# A nanobody against the calponin-homology domain of KIN-14H

The starting design was a 123-residue nanobody modelled against the calponin-homology domain of the *Arabidopsis thaliana* kinesin-like protein KIN-14H, with all three of its complementarity-determining regions (CDRs) touching the target. Every structure and binding outcome described here was computed rather than measured.

Target sequence: DLRRYEAARWVRNTLGVVGGRDLPADPSEEDFRIALRSGILLCNVLNRVKPGAVPKVVEAPNDPLVNQDGAALSAFQYFENLRNFLVFVEEMGIPTFEVSDFEKGGKSARIVECVLALKSYRE

Starting binder sequence: EVQLVESGGGVVQPGGSLRLSCAASGFNFHTYLSYWYRQAAGIERELIAAITSGGTTLYVDSVKGRFTISRDNSENTMYLQMNSLRAEDTGLYYCARFVRIRIGGRRVLEDIWGQGTLVTVSS

Modelled complex:
């Protein structure tokens, strides 16, 4: 739990007020997964650690069609962010998570360890 | 090396059913996501269904309710059950997986594709 709060606060601090506003500072497991499941915050944080790591991040707020064409299509776009994130962090040797960790009832532990390892890599 | 082999394609009348299989072979790999794509003549491949390692399924609207993706974890086989087939479902069906492969101590993440199995829906 405390490690989840550390990870969330680091993401928020790294991305700033605008970039990190969708992630609560002391999130529940569910809030943590929901805020990160699009891969947007993860990719943006990774780009702050390694500029250019994910050249194109799919941004849901600027594409209302993501919600109009059905949940399945929007989920595929978010899977692209997560795929690109995972490819890069695997090459860095950072512990990875499963895409299914973001699903309802999923556990945040592997996501937290990935983010904290990325934090340690930067420092 | 990891390979995907599709089977189960064929000719079927409108309203009929087919079950496609996709068998994965190889060692030292881990699957993050599994997909089915289809390609009609003269058109780019379109993603139609996906399944996560946790069993969550996603479908595009044009197949939702008619197609079901599933897998057998112990056999490394993925399936696509296609019901209520229509002429516009005709095409070459590919399975794909986003995998981590271990090669000589290195880890590589990539999409692996099958060669496709042909489905023809005609009267």
């Amino acid at each position: 739990d405390l490690r989840r709060y550390e990870a969330a606060r680091w993401v928020r601090n790294t991305l700033g007020v605008v970039g990190g506003r969708d992630l609560p500072a002391d999130p529940s497991e569910e809030d943590f997964r929901i805020a990160l499941r699009s891969g947007i915050l993860l990719c943006n944080v990774l780009n702050r650690v390694k500029p250019g790591a994910v050249p194109k991040v799919v941004e849901a707020p600027n594409d209302p069609l993501v919600n109009q064409d059905g949940a399945a299509l929007s989920a595929f776009q978010y899977f692209e962010n997560l795929r690109n994130f995972l490819v890069f962090v695997e090459e860095m040797g950072i512990p990875t998570f499963e895409v299914s960790d973001f699903e309802k009832g999923g556990k945040s532990a592997r996501i937290v360890e990935c983010v904290l390892a990325l934090k340690s890599y930067r420092e | 090396e990891v390979q995907l082999v599709e089977s189960g394609g064929g000719v079927v009348q409108p309203g009929g059913s087919l079950r496609l299989s996709c068998a994965a072979s190889g060692f030292n790999f881990h699957t993050y996501l599994s997909y089915w794509y289809r390609q009609a003549a003269g058109i780019e491949r379109e993603l139609i269904a996906a399944i996560t390692s946790g069993g969550t399924t996603l479908y595009v609207d044009s197949v939702k309710g008619r197609f079901t993706i599933s897998r057998d974890n112990s056999e490394n086989t993925m399936y696509l059950q296609m019901n209520s087939l229509r002429a516009e479902d005709t095409g070459l069906y590919y399975c794909a997986r986003f995998v981590r492969i271990r090669i000589g101590g290195r880890r590589v993440l990539e999409d692996i594709w099958g060669q496709g199995t042909l489905v023809t829906v005609s009267s």

Numbering runs sequentially along each chain and follows no antibody scheme. In CDR1, His30 and Tyr32 met target Glu98, Leu33 lay against target Phe79 and Val99, and Tyr35 hydrogen-bonded to target Arg83. CDR2 covered target Phe76 and Phe79 and formed hydrogen bonds to target Glu98, Ser100 and Glu103. CDR3 rested on the target helix bearing Arg83, Leu86, Val87 and Glu90.

Each variant was made from, and compared with, the best design so far, called the incumbent.

## 1. Y32A/F98N

The Y32A/F98N change seemed to hurt predicted binding severely and was discarded. Binder Tyr32 had hydrogen-bonded to target Thr96, while binder Phe98 had covered target Arg83, Leu86 and Val87. Without the two rings, the nanobody could not be placed reliably, and this variant could not separate their contributions.

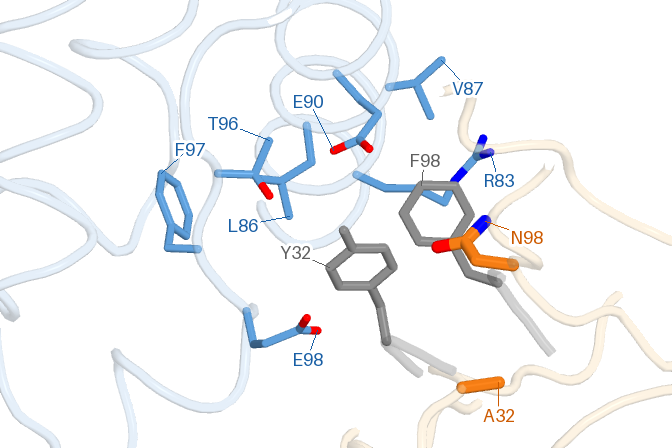
Y32A/F98N near target Arg83, Leu86, Val87, Thr96 and Glu98, with old side chains gray, new ones orange and target residues blue. Each close-up shows one of several predicted models, with close polar atoms joined by dashes; the description keeps to bonds found in a majority of the models.

## 2. L58H

When L58H was introduced, predicted binding improved greatly, and the variant became the incumbent. In CDR2, Leu58 had leaned on target Phe76 and Phe79. Histidine kept both contacts and also reached target Ala75, suggesting that a flat ring fitted this aromatic patch better than a branched side chain.

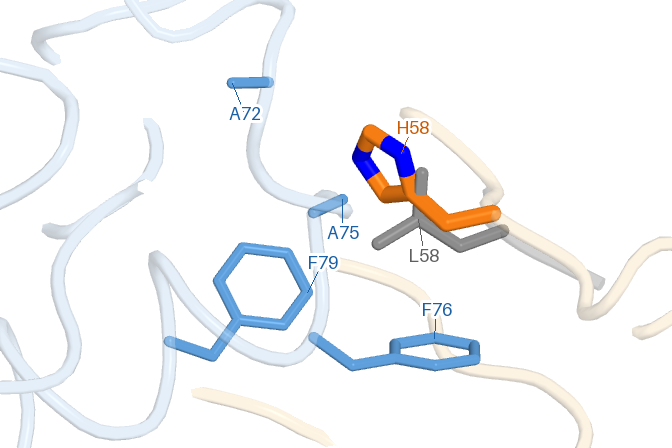
L58H beside target Ala75, Phe76 and Phe79.

## 3. G54K

G54K weakened predicted binding and was not kept. Gly54 in CDR2 had only grazed target Ser100 and Glu103, whereas lysine lay against both and hydrogen-bonded to the serine's backbone. However, binder Ala50 lost contact with target Phe76, so replacing the flexible glycine may have shifted the loop.

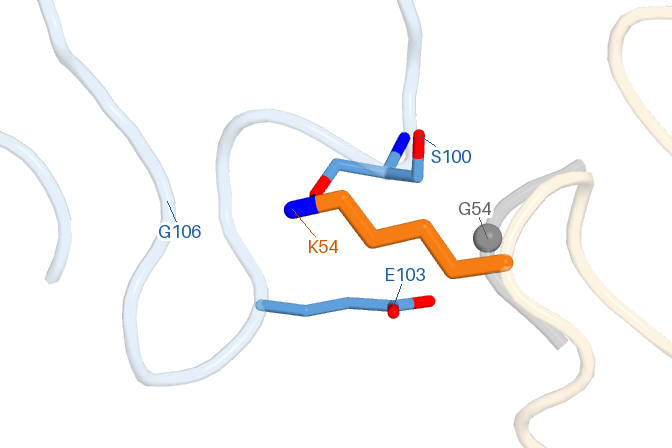
G54K beside target Ser100 and Glu103.

## 4. S53D

Owing to S53D, the modelled complex strengthened, and the substitution joined L58H in the incumbent. Ser53 in CDR2 had hydrogen-bonded to target Glu98 and Ser100. Aspartate retained a bond to Ser100 and added bonds to the target backbone at Val99 and Ser100, while binder Thr52 gained contact with that valine. A carboxylate readily accepts hydrogen bonds from backbone amides, which probably outweighed repulsion from nearby target Glu98.

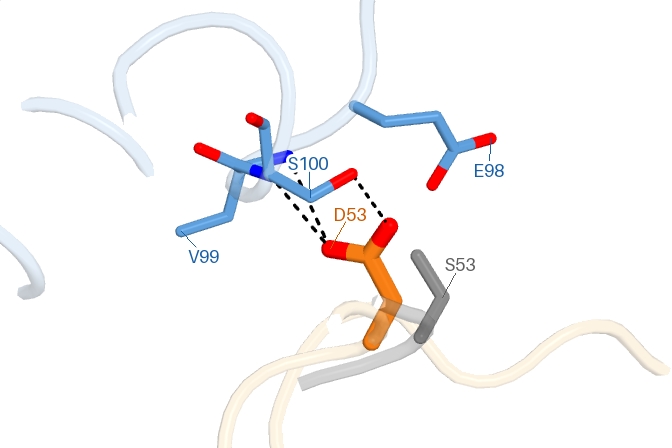
S53D beside target Glu98, Val99 and Ser100.

## 5. D53L

Applied to this binder, D53L was predicted to be highly detrimental, so aspartate stayed. Leucine merely brushed target Glu98 and Ser100, and binder Thr52 lost target Val99. Although similar to aspartate in size, the leucine side chain cannot hydrogen-bond, which likely explained its poor fit to this target loop.

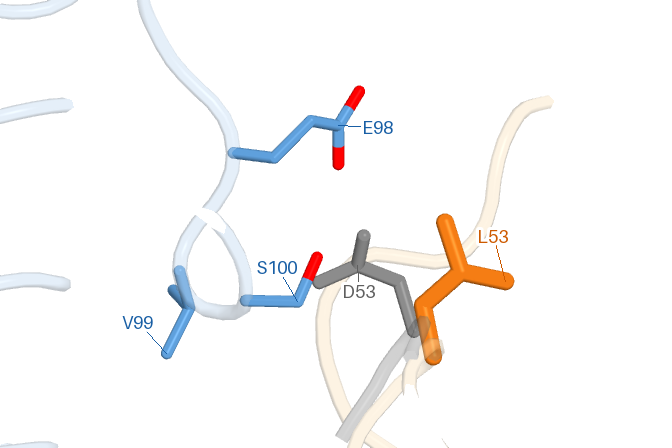
D53L beside target Glu98, Val99 and Ser100.

## 6. R107Q

With R107Q, predicted binding stayed about where it was, and the incumbent stood. Arg107 in CDR3 had formed a salt bridge with target Glu90, which glutamine scarcely reached. A new hydrogen bond from binder Arg100 to target Thr96 may have compensated.

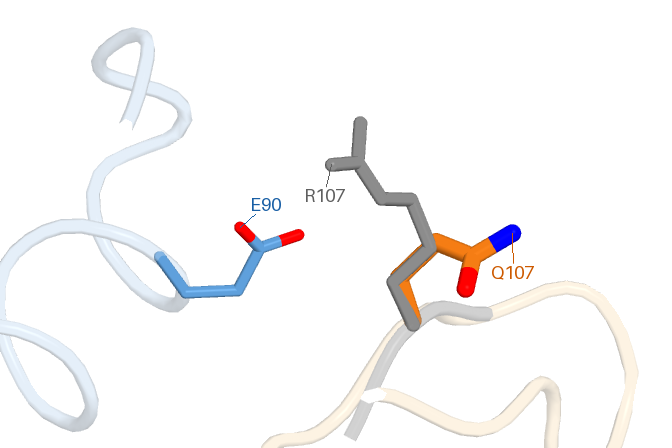
R107Q beside target Glu90.

## 7. F98Y

The F98Y change appeared to harm predicted binding badly and was rejected. Binder Phe98 had sat against target Arg83, Leu86 and Val87, but tyrosine yielded no dependable arrangement of the complex. Its extra hydroxyl may have lacked room or a polar partner on this largely nonpolar surface.

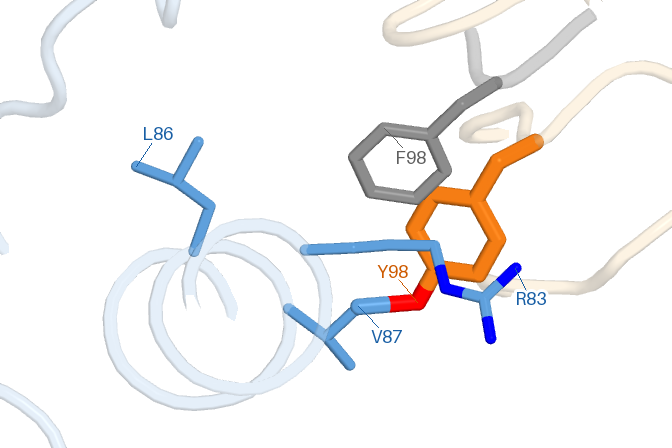
F98Y beside target Arg83, Leu86 and Val87.

## 8. T52H/D53K

When T52H/D53K was introduced, predicted binding weakened sharply, and the incumbent remained. Binder Thr52 had contacted target Phe79 and Val99 and hydrogen-bonded to target Glu103, while binder Asp53 had held the target backbone. The variant had no reliable placement. Histidine's bulk, the loss of aspartate's hydrogen bonds, or both could have been responsible.

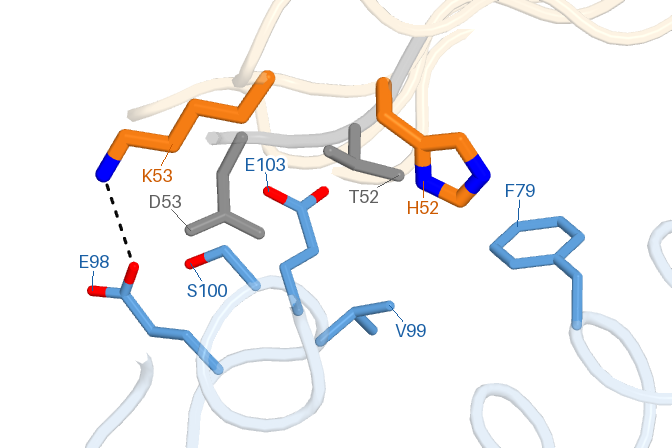
T52H/D53K near target Phe79, Glu98, Val99, Ser100 and Glu103.

## 9. L33M/Y59W

L33M/Y59W reduced predicted binding and was set aside. In CDR1, Met33 preserved leucine's contacts with target Phe79 and Val99. In CDR2, Tyr59 had skimmed target Ala72 and Phe76, whereas tryptophan found no consistent partner. Binder Thr52 also lost target Phe79, and binder Phe98 lost target Leu86, suggesting a wider disturbance that either substitution could have caused.

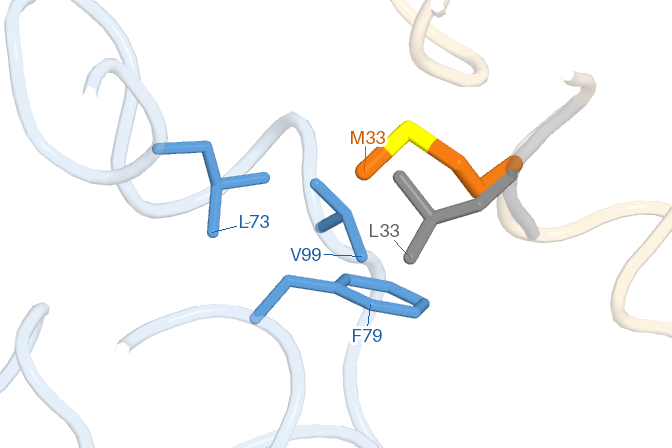
L33M beside target Leu73, Phe79 and Val99.

## 10. F98W

Owing to F98W, the modelled complex became much weaker, and phenylalanine was retained. Tryptophan still touched target Arg83 and Leu86 but gave up Val87. Binder Tyr32 lost target Leu86 and Thr96, and binder Leu33 lost target Val99, as though the larger ring had pushed CDR1 away.

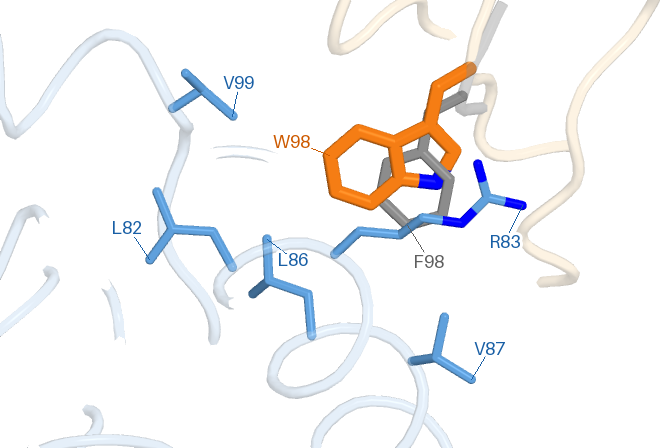
F98W near target Arg83, Leu86, Val87 and Val99.

## 11. Y59F

In this binder, Y59F was predicted to be roughly neutral and was not adopted. Binder Tyr59 had made only glancing contact with target Ala72 and Phe76, and phenylalanine grazed just the alanine. The hydroxyl apparently contributed little.

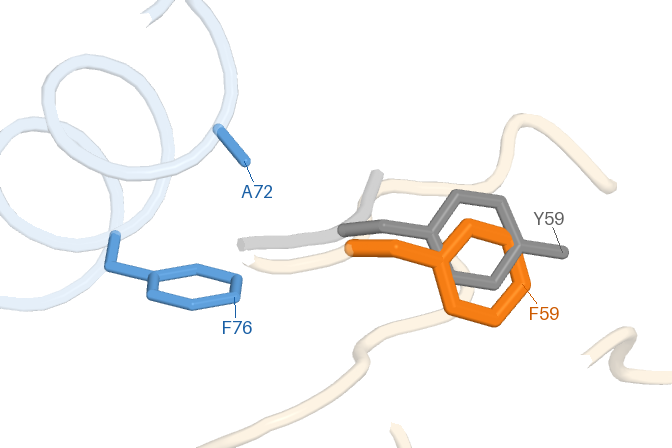
Y59F beside target Ala72 and Phe76.

## 12. Y32L/L109M

With Y32L/L109M, predicted binding got better, and both substitutions entered the incumbent. Binder Leu32 gave up tyrosine's hydrogen bond to target Thr96 and touched the surface only lightly. In CDR3, Met109 kept leucine's contacts with target Leu86, Val87 and Glu90 and extended to Thr96.

Binder Leu33 also gained target Arg83, while binder Arg100 settled against target Glu90 and formed a salt bridge with target Glu98. The two loops may have seated better together, but neither substitution was tested alone.

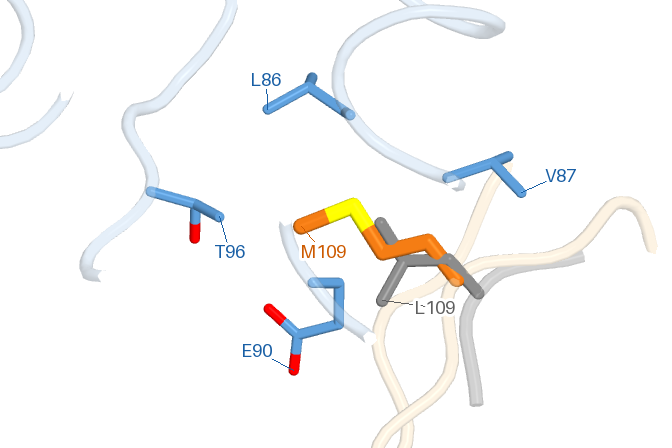
L109M beside target Leu86, Val87, Glu90 and Thr96.

## 13. Y59M/D111Q

The Y59M/D111Q change seemed to do little to predicted binding and was not carried forward. Binder position 59 remained peripheral, brushing target Ala72 instead of Phe76. In CDR3, Gln111 replaced aspartate's salt bridge to target Arg83 with a faint contact. That bridge appeared dispensable, at least alongside Y59M.

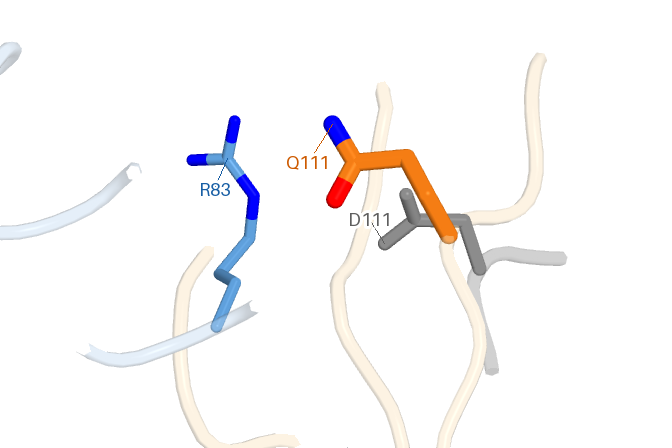
D111Q beside target Arg83.

## 14. F98M

Once F98M was introduced, predicted binding weakened, leaving the incumbent in place. Methionine contacted target Arg83 but lost Leu86 and Val87. Binder Arg100 gained polar contacts, while binder Leu33, Arg102 and Arg107 each lost an interaction. A flexible chain probably covered the target helix less well than a phenyl ring.

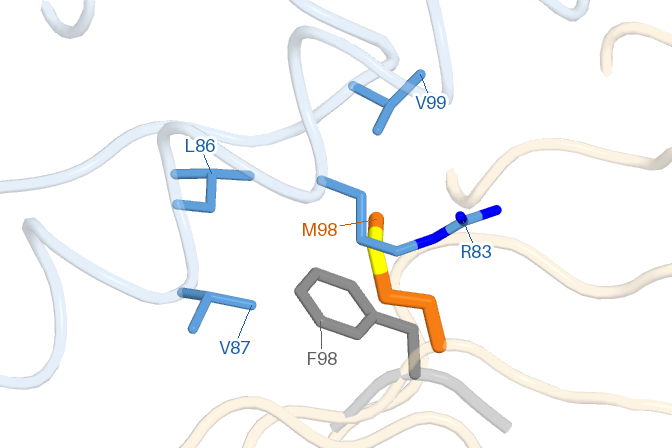
F98M near target Arg83, Leu86 and Val87.

## 15. L33I

L33I had essentially no effect on predicted binding, so leucine stayed. Both isomers rested against target Phe79, Arg83 and Val99, suggesting that this site tolerated either branching pattern.

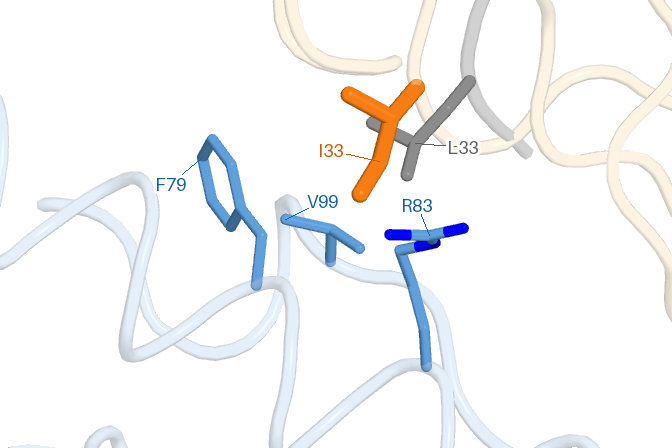
L33I beside target Phe79, Arg83 and Val99.

## 16. V108Y

After V108Y, the modelled complex held about as before, and the incumbent was unchanged. Val108 in CDR3 had lightly touched target Glu90 and Glu91. Tyrosine only skimmed Glu90, so its added bulk seemed to find no useful partner.

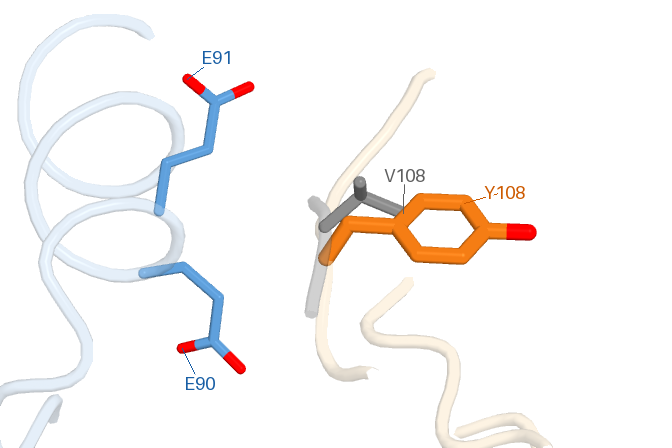
V108Y beside target Glu90 and Glu91.

## 17. R107Y

Applied to the incumbent, R107Y was predicted to be about neutral and was not kept. Binder Arg107 had formed a salt bridge with target Glu90, touched Gly93 and hydrogen-bonded to the target backbone at Glu90 and Ile94. Tyrosine simply rested on Glu90. Binder Arg102 also lost its bridge to that glutamate, while binder Arg100 switched its bridge from target Glu98 to Glu90. The contacts did not fully explain why these losses cost so little.

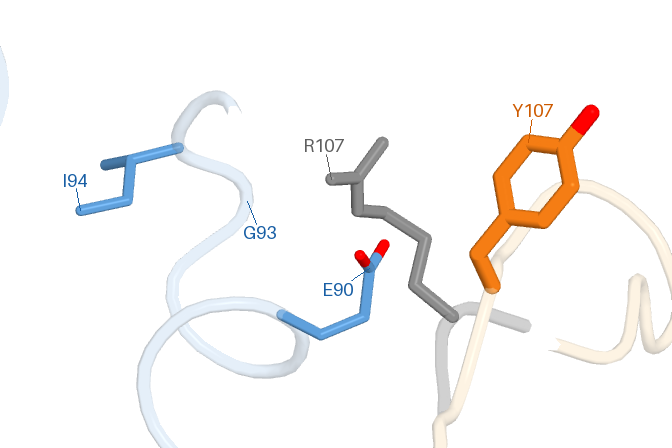
R107Y beside target Glu90, Gly93 and Ile94.

## The final design and the target's preferences

The best design carried Y32L/S53D/L58H/L109M. Its interface was modelled with confidence, and its predicted binding was far better than that of the start.

Final binder sequence: EVQLVESGGGVVQPGGSLRLSCAASGFNFHTLLSYWYRQAAGIERELIAAITDGGTTHYVDSVKGRFTISRDNSENTMYLQMNSLRAEDTGLYYCARFVRIRIGGRRVMEDIWGQGTLVTVSS

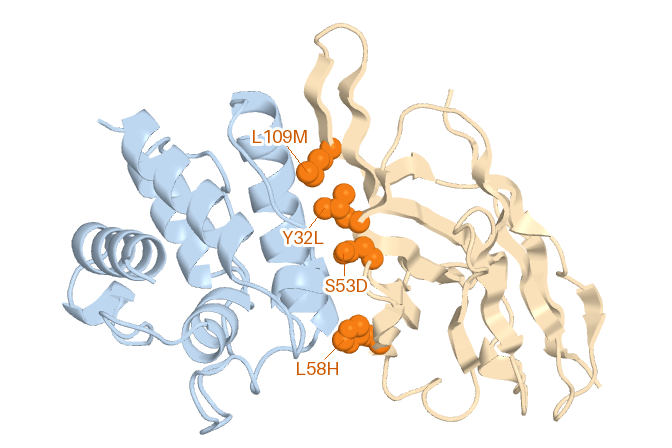
The whole final complex, with the target pale blue, the binder pale orange and side chains differing from the start as orange spheres.

The predictions favor phenylalanine at binder position 98, against target Arg83, Leu86 and Val87. They also favor histidine at binder position 58, over target Ala75, Phe76 and Phe79, and a short hydrogen-bond acceptor, preferably aspartate, at binder position 53, facing the target backbone at Val99 and Ser100. Around these anchors, leucine or isoleucine suits binder position 33, and Leu32 and Met109 are favored as a pair.

Binder positions 59, 107, 108 and 111 tolerated some substitutions without predicted gain, and the salt bridges made by Arg107 and Asp111 each appeared replaceable. The predictions argue against tyrosine, tryptophan or methionine at binder position 98, leucine at 53 and lysine at 54, as well as the combinations Y32A/F98N, T52H/D53K and L33M/Y59W. Overall, they favor closely fitted rings on the target's helical surface and short polar side chains against its adjoining loop.